Q: The target is an endonuclease from Eubacteriales, with this sequence: MKYNHNKNLVSNAKELRKNMTKEERHLWYDYLRYKDIRFVRQKIIGNYIVDFYCAKASLVIELDGSQHYEDKGIEYDTQRTKYLEQCGLTVVRIPNNEINSNFNGVCDYLDNLILKSLSQLR

The starting binder is a nanobody, numbered sequentially along its chain: EVQLVESGGGLVQAGGSLRLSCAASGFTVSIHYMGWYRQAPGKQRVVVASITPLGSTNYPDSVKGRFTISRDNAKNTVYLQMNSLKPEDTAVYYCAKILGASGEALHWGQGTQVTVSS

Here is the predicted structure of the unmutated complex.
Amino acid sequence: MKYNHNKNLVSNAKELRKNMTKEERHLWYDYLRYKDIRFVRQKIIGNYIVDFYCAKASLVIELDGSQHYEDKGIEYDTQRTKYLEQCGLTVVRIPNNEINSNFNGVCDYLDNLILKSLSQLR
Amino acid sequence: EVQLVESGGGLVQAGGSLRLSCAASGFTVSIHYMGWYRQAPGKQRVVVASITPLGSTNYPDSVKGRFTISRDNAKNTVYLQMNSLKPEDTAVYYCAKILGASGEALHWGQGTQVTVSS
Repeated sequence: MKYNHNKNLVSNAKELRKNMTKEERHLWYDYLRYKDIRFVRQKIIGNYIVDFYCAKASLVIELDGSQHYEDKGIEYDTQRTKYLEQCGLTVVRIPNNEINSNFNGVCDYLDNLILKSLSQLR
Repeated sequence: EVQLVESGGGLVQAGGSLRLSCAASGFTVSIHYMGWYRQAPGKQRVVVASITPLGSTNYPDSVKGRFTISRDNAKNTVYLQMNSLKPEDTAVYYCAKILGASGEALHWGQGTQVTVSS
């Protein structure tokens, strides 16, 4: 699935990759980058930057409590999620505290989600 | 099309119990934060229970220990078990697909009336 992206956000996405939160680094370096299905960090989709994205699974993973755009508030987050879902993406928000306190549970949950997303029964 | 259909409301005596159901279609409940909200006459709609994608639950102090949110992923259905009901629990109860921990609802059901008589 191909999505337009706002090229004006390229510098913002690069900055977010440099300044990943502790939880984002944990999920990326200790789980996502080892998957045999490709994830990318801080992907630009339309006018939005998402935490983690897999094109093959049509999946966006967001860490809830990772507030890179918190100054824009709840209405911004609502519009963003509606846009992503209208693009055919599954958006899952993982609580930040689960990364810190239940990382193996997060990995098990995501393994099952990825498998379901790729299955014919999806 | 996202649909949320609540059922199980009704009239109950104080101290009684009710179980509300929310049948969801158009999305998978286990991927999203889900919640129950209520709106008493003349009041704002407020959260009374939420459940995260991983299954963790949260409740405000006013209902903690009395209300339990749960889900059946095979039926794509969310429940609210309400015990030790009080007249102040009287409200229209809404199921919602929620953005995240903020509690902002993306989609609402039509609601089911719960009336607790003294």

A: All structures and binding effects here are computed, and would take experiments to confirm.

Q: Could you help me understand the effect of p.Leu106Gln on how well the binder recognises the target?

A: Recognition is predicted to suffer. Binder Leu106, in CDR3, rests against Thr78 on a target helix, whereas glutamine only grazes it. A polar amide is probably a poorer match for the threonine's nonpolar part.

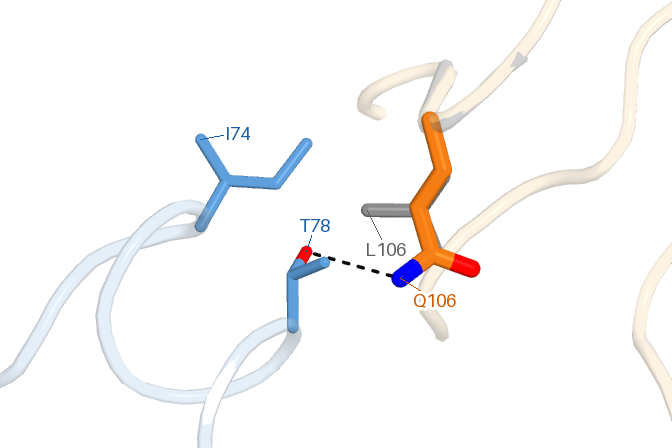
The p.Leu106Gln edit near target Ile74 and Thr78, with the old binder overlaid on the new pose, the old side chain gray, the new one orange and target residues blue. Throughout, dashed lines are the polar contacts of just the one model drawn; the text follows the consensus of the predictions, so the two can differ.

Q: Does the p.Thr52Lys variant hold on to the target more tightly?

A: Seemingly not; its predicted grip loosens greatly. Thr52, in CDR2, lies against target Pro95, while lysine finds no lasting partner. Among other shifts, binder Leu54 leaves target Ile94, and binder Ser56 loses its hydrogen bond to target Glu98. A long, charged chain beside the proline ring may unsettle the loop.

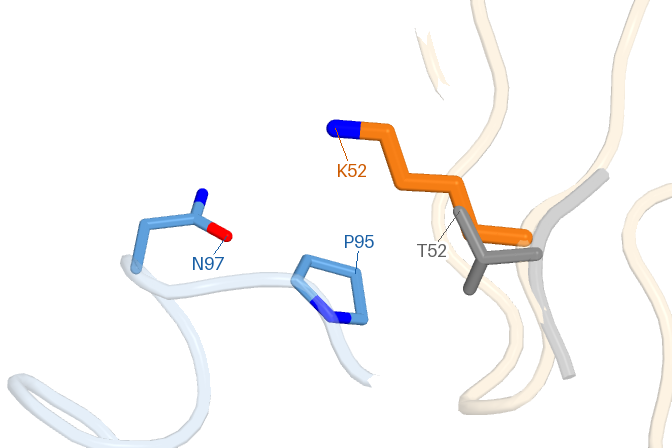
The p.Thr52Lys edit with target Pro95 and Asn97.

Q: How would binding shift if the binder took on p.Glu104Leu?

A: It is expected to weaken. Both glutamate and leucine at this CDR3 position sit against target Ile74, so the contacts do not explain the loss.

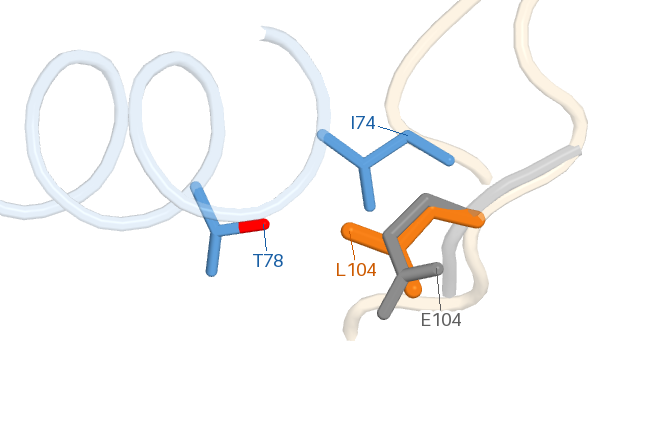
The p.Glu104Leu edit with target Ile74 and Thr78.

Q: Would one anticipate the p.Thr52Val design to bind less well than the running best?

A: Yes, weaker binding is predicted. Valine resembles threonine in shape and keeps the contact with target Pro95. It lacks the hydroxyl, but no change in contacts accounts for the result.

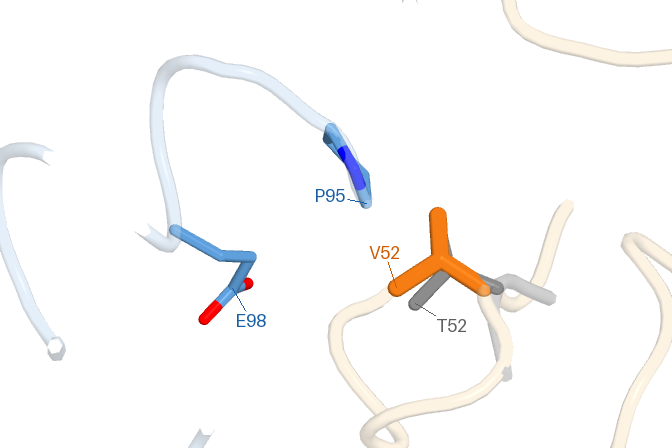
The p.Thr52Val edit with target Pro95 and Glu98.

Q: How is the thermodynamic favourability of binding affected by p.Leu54Lys?

A: It is computed to fall sharply. Leu54, in CDR2, nestles among target Ile94, Glu98, Val106 and Tyr109. This largely hydrophobic patch would probably make burying a charge costly, even with a glutamate nearby. The lysine design cannot be placed reliably on the target, so its contacts are unknown.

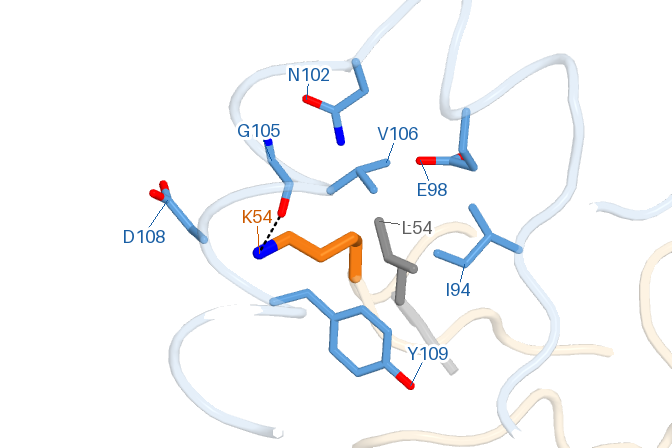
The p.Leu54Lys edit with target residues including Ile94, Glu98, Val106 and Tyr109.

Q: Is the p.Tyr33Thr variant a weaker or stronger partner for the target?

A: Much weaker, by prediction. Tyr33, in CDR1, hydrogen-bonds to target Asp64 and lies against that residue, Arg93 and Pro95. Threonine also has a hydroxyl, but is presumably too short to reach as far or cover the same surface. No dependable bound arrangement emerges for it.

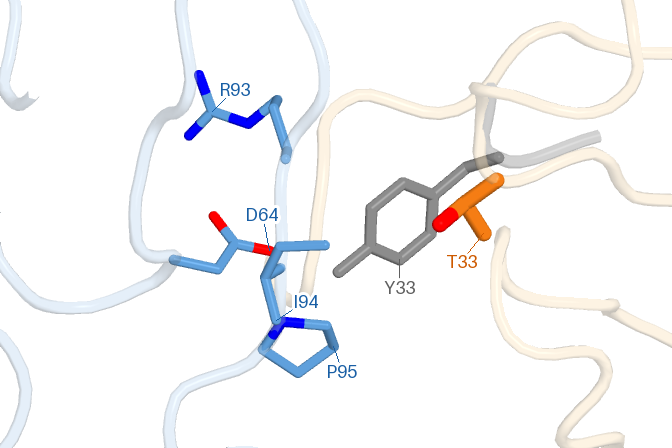
The p.Tyr33Thr edit with target Asp64, Arg93, Ile94 and Pro95.

Q: What effect does p.Ala101Leu have on recognition of the target?

A: Predicted recognition improves, and this design replaces the start as the running best. Ala101, in CDR3, hydrogen-bonds through its backbone to target Asp64. Leucine keeps that bond and adds side-chain contact with the same residue, while binder Tyr33 gains a hydrogen bond to the backbone of target Arg93. The larger side chain seems to fill available space without disturbing the anchor.

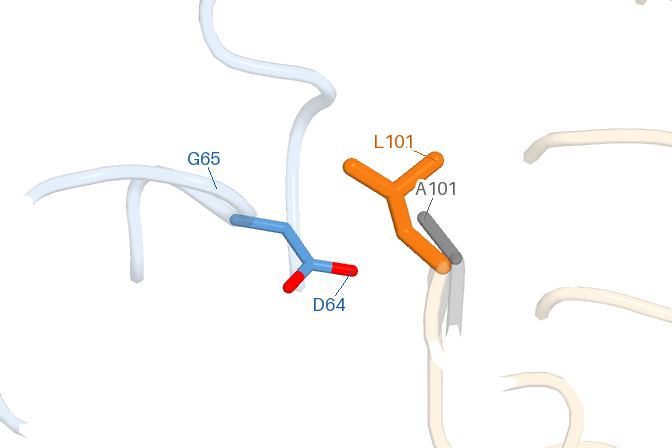
The p.Ala101Leu edit with target Asp64 and Gly65.

Q: With Leu101 carried forward, does p.Leu106His give the binder a tighter hold?

A: Seemingly not; the modelled hold is far looser. Histidine still meets target Thr78, but binder Tyr33 loses its new bond to target Arg93, and binder Pro53 parts from target Val92. The flat, polar ring may seat differently from leucine, with effects across the interface.

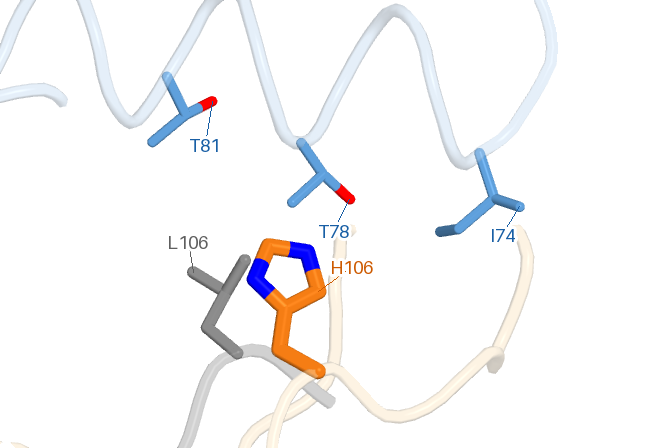
The p.Leu106His edit with target Ile74, Thr78 and Thr81.

Q: How would binding shift with p.Leu106Ile instead?

A: It is predicted to weaken. Isoleucine only brushes target Thr78, and binder Pro53 again loses target Val92. Since isoleucine is also hydrophobic but branches closer to the backbone, shape appears to matter here.

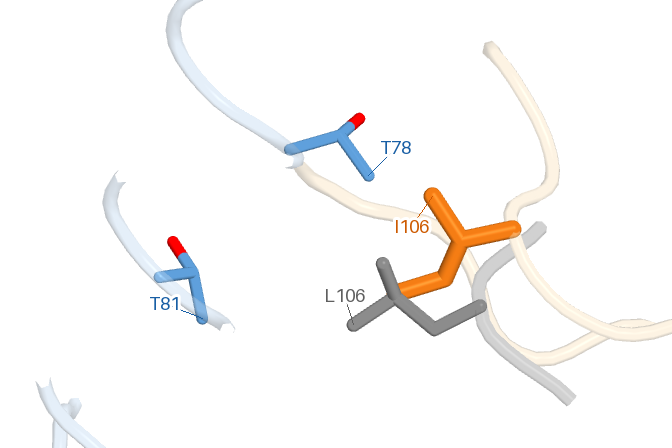
The p.Leu106Ile edit with target Thr78 and Thr81.

Q: Would one anticipate the p.Thr52Phe design to bind less well than the running best?

A: No; better binding is predicted, and Phe52 joins Leu101 in the running best. The ring makes less contact with target Pro95 than threonine does, so any benefit may be indirect. Binder Ile31 settles against target Tyr109 and takes over the backbone hydrogen bond to it from binder Ser30, while binder Leu106 reaches target Thr81. Against that, binder Tyr33 loses its bond to target Arg93, and binder Pro53 leaves target Val92. No single contact clearly explains the gain.

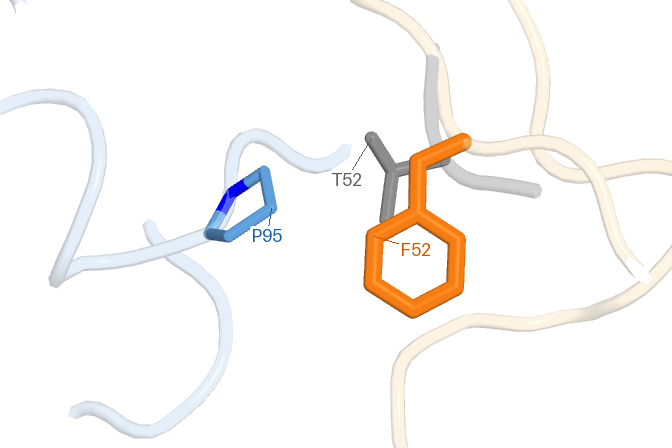
The p.Thr52Phe edit with target Pro95.

Q: How does p.Ser30Glu affect the thermodynamic favourability of binding?

A: Computed favourability goes down. Ser30, in CDR1, scarcely reaches target Lys116, and glutamate forms a salt bridge with it. However, binder Leu106 loses target Thr81, and binder His107 loses a hydrogen bond to target Glu85. Charges must shed water to pair, so the bridge may gain too little to offset other changes.

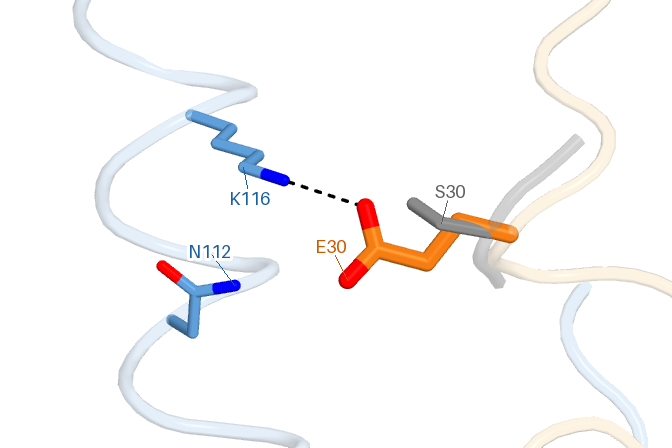
The p.Ser30Glu edit with target Asn112 and Lys116.

Q: Is the p.Leu99Ile variant a weaker or stronger partner?

A: Far weaker, the predictions suggest. Leu99, in CDR3, fits against target Asp77, Thr78, Thr81 and Arg93, and its backbone hydrogen-bonds to that arginine. Isoleucine retains only Thr78, which binder Leu106 now loses. Branching next to the backbone probably spoils the loop's fit, and new contacts from binder Phe52 to target Pro95 and Glu98 do not compensate.

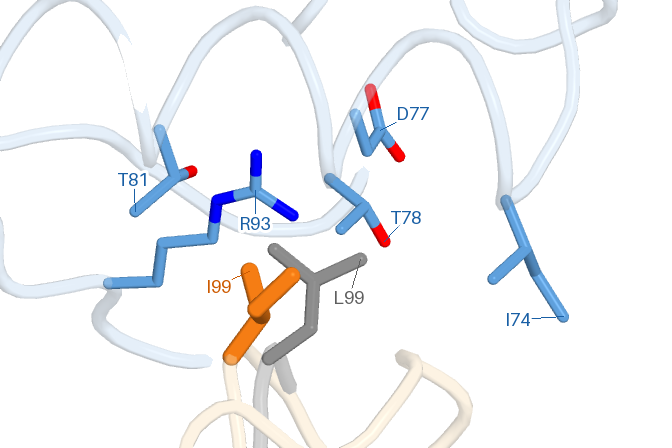
The p.Leu99Ile edit with target Ile74, Asp77, Thr78, Thr81 and Arg93.

Q: I wonder what p.Leu101Tyr does to recognition of the target.

A: Predicted recognition suffers badly. Tyrosine lies against target Pro95, giving up leucine's contact and backbone bond with target Asp64. Binder Tyr33 trades its hydrogen bond to Asp64 for one to target Arg93, and binder Leu99 loses its backbone bond to that arginine. The site seems roomy enough for leucine but not for a long aromatic side chain.

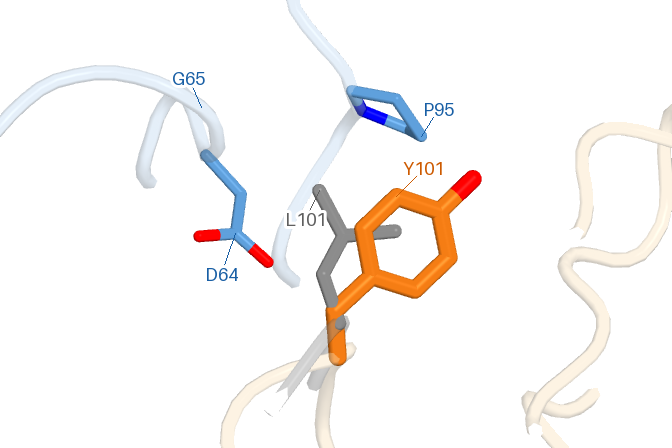
The p.Leu101Tyr edit with target Asp64, Gly65 and Pro95.

Q: Does the p.Ile31Met design hold the target more tightly?

A: Seemingly not; its computed grip is much looser. Ile31, in CDR1, touches target Val92, Tyr109 and Leu113. Methionine keeps the backbone bond to Tyr109 but rests only on Leu113, and the binder shifts on the target. Its longer chain may be hard to accommodate.

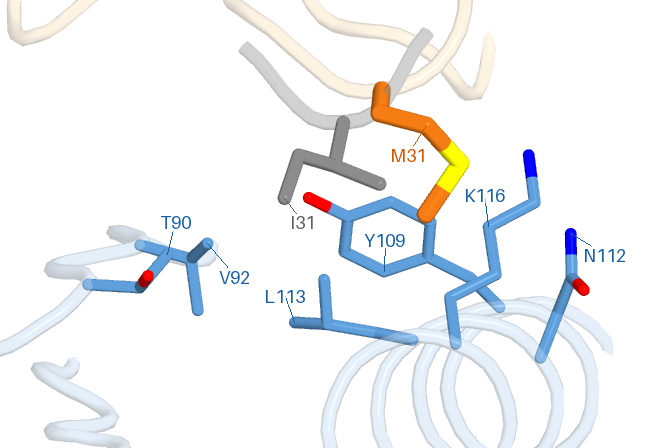
The p.Ile31Met edit with target residues including Val92, Tyr109 and Leu113.

Q: How would binding shift if the binder took on p.Leu106Ser?

A: It is expected to weaken greatly. In the running best, binder Leu106 spans Thr78, Thr81 and Lys82 along a target helix. Small, polar serine probably cannot cover that surface, though this design's placement is too uncertain to assign contacts.

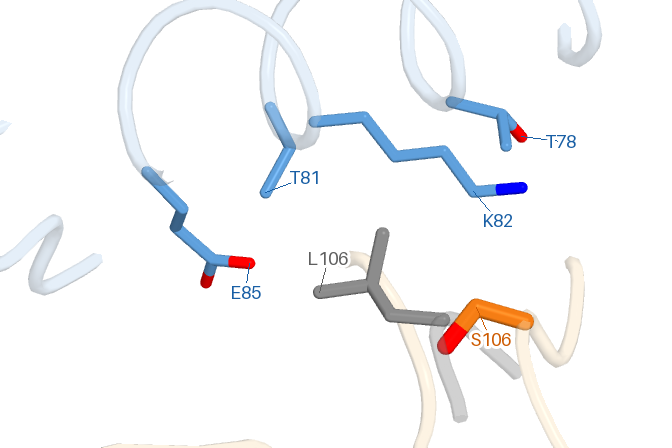
The p.Leu106Ser edit with target Thr78, Thr81, Lys82 and Glu85.

Q: Would one anticipate poorer binding from p.Pro53Thr than from the running best?

A: Yes, much poorer binding is predicted. Pro53, in CDR2, leans on target Tyr109, whereas threonine hydrogen-bonds to the backbone of target Arg93. Binder Ile31 lets go of target Val92 and Tyr109, and the backbone bond to Tyr109 returns to binder Ser30. Proline's rigidity and its fit against the aromatic ring seem worth more than the contacts gained.

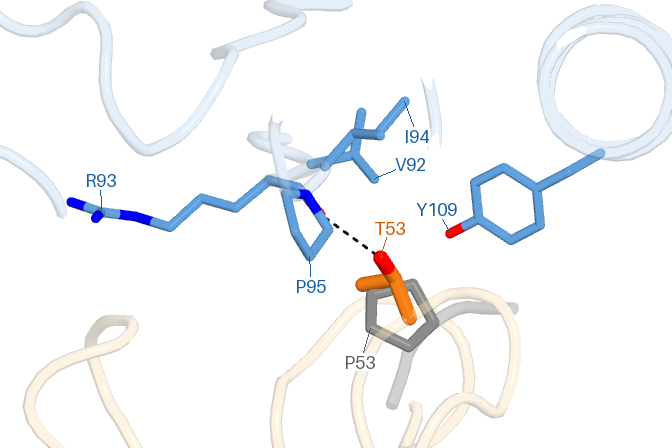
The p.Pro53Thr edit with target residues including Val92, Arg93 and Tyr109.

Q: Now that the binder carries Phe52, how does p.Leu106His affect the favourability of binding?

A: It drops steeply in this prediction too. Histidine gives up leucine's contacts with target Thr78, Thr81 and Lys82 and merely skims Glu85. The binder moves, gaining some CDR2 contacts while its Ile31 comes away from target Val92 and Tyr109. The ring appears to suit this helix poorly in either background.

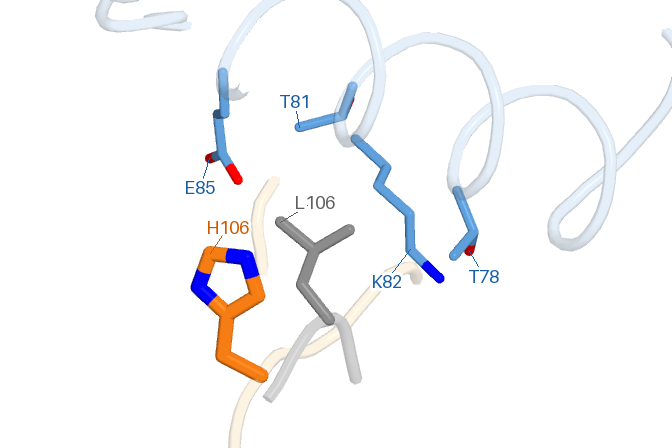
The p.Leu106His edit with target Thr78, Thr81, Lys82 and Glu85.

Q: Is the p.Ile31Ala variant a weaker or stronger partner for the target?

A: Stronger, as modelled, and it becomes the running best. Alanine keeps only the contact with target Leu113, but binder Ser30 resumes the backbone bond to target Tyr109, binder Thr28 hydrogen-bonds to target Gln120, and binder Phe52 settles onto target Pro95. Binder Leu106 and His107 lose their respective links to target Thr81 and Glu85. A small side chain may let CDR1 seat better, which would also fit methionine's poor showing.

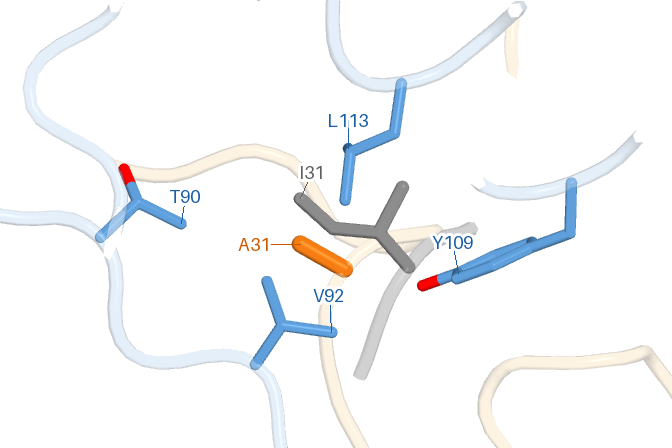
The p.Ile31Ala edit with target Thr90, Val92, Tyr109 and Leu113.

Q: Which design is best overall?

A: The one carrying p.Ile31Ala/p.Thr52Phe/p.Ala101Leu. It is predicted to bind far better than the start, with a confidently modelled interface. Its sequence is: EVQLVESGGGLVQAGGSLRLSCAASGFTVSAHYMGWYRQAPGKQRVVVASIFPLGSTNYPDSVKGRFTISRDNAKNTVYLQMNSLKPEDTAVYYCAKILGLSGEALHWGQGTQVTVSS

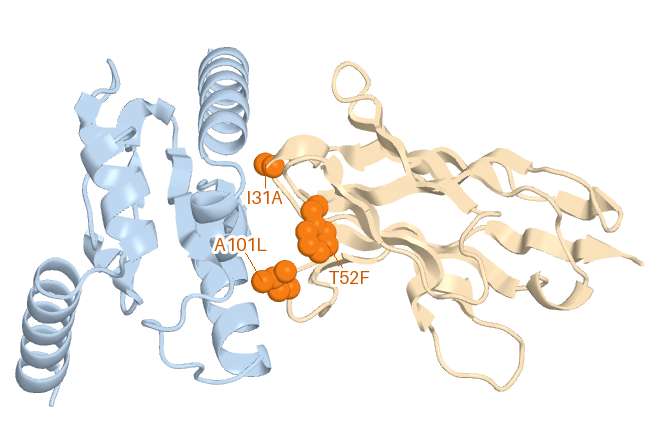
The whole final complex, with the target pale blue, the binder pale orange and the side chains of p.Ile31Ala/p.Thr52Phe/p.Ala101Leu as orange spheres.

Q: What does this target want from a binder?

A: The predictions favour closely fitted nonpolar side chains supported by hydrogen bonds. In CDR3, that means Leu99 against target Asp77 and Thr81, Leu101 against target Asp64, and Leu106 against target Thr78, with the backbones of the first two bonded to target Arg93 and Asp64 respectively. Binder Glu104 is preferred to leucine beside target Ile74.

In CDR2, they favour Phe52 by target Pro95, rigid Pro53 on target Tyr109, and hydrophobic Leu54 against target Glu98, Val106 and Tyr109. In CDR1, they favour a small Ala31 by target Leu113, Ser30 bonded through its backbone to target Tyr109, and aromatic Tyr33 reaching target Asp64, Arg93 and Pro95. Binder Lys97 also forms a salt bridge with target Glu85, and binder Thr28 and framework Asn73 hydrogen-bond to target Gln120 and Lys116 respectively, though no edit tests these positions.

On the binder, the predictions disfavour lysine at 52 or 54, valine at 52, threonine at 33 or 53, glutamate at 30, methionine at 31, tyrosine at 101 and polar residues at 106. Even isoleucine is a poor substitute for leucine at 99 or 106. A new salt bridge or hydrogen bond is no assurance of better predicted binding when the surrounding fit is disturbed.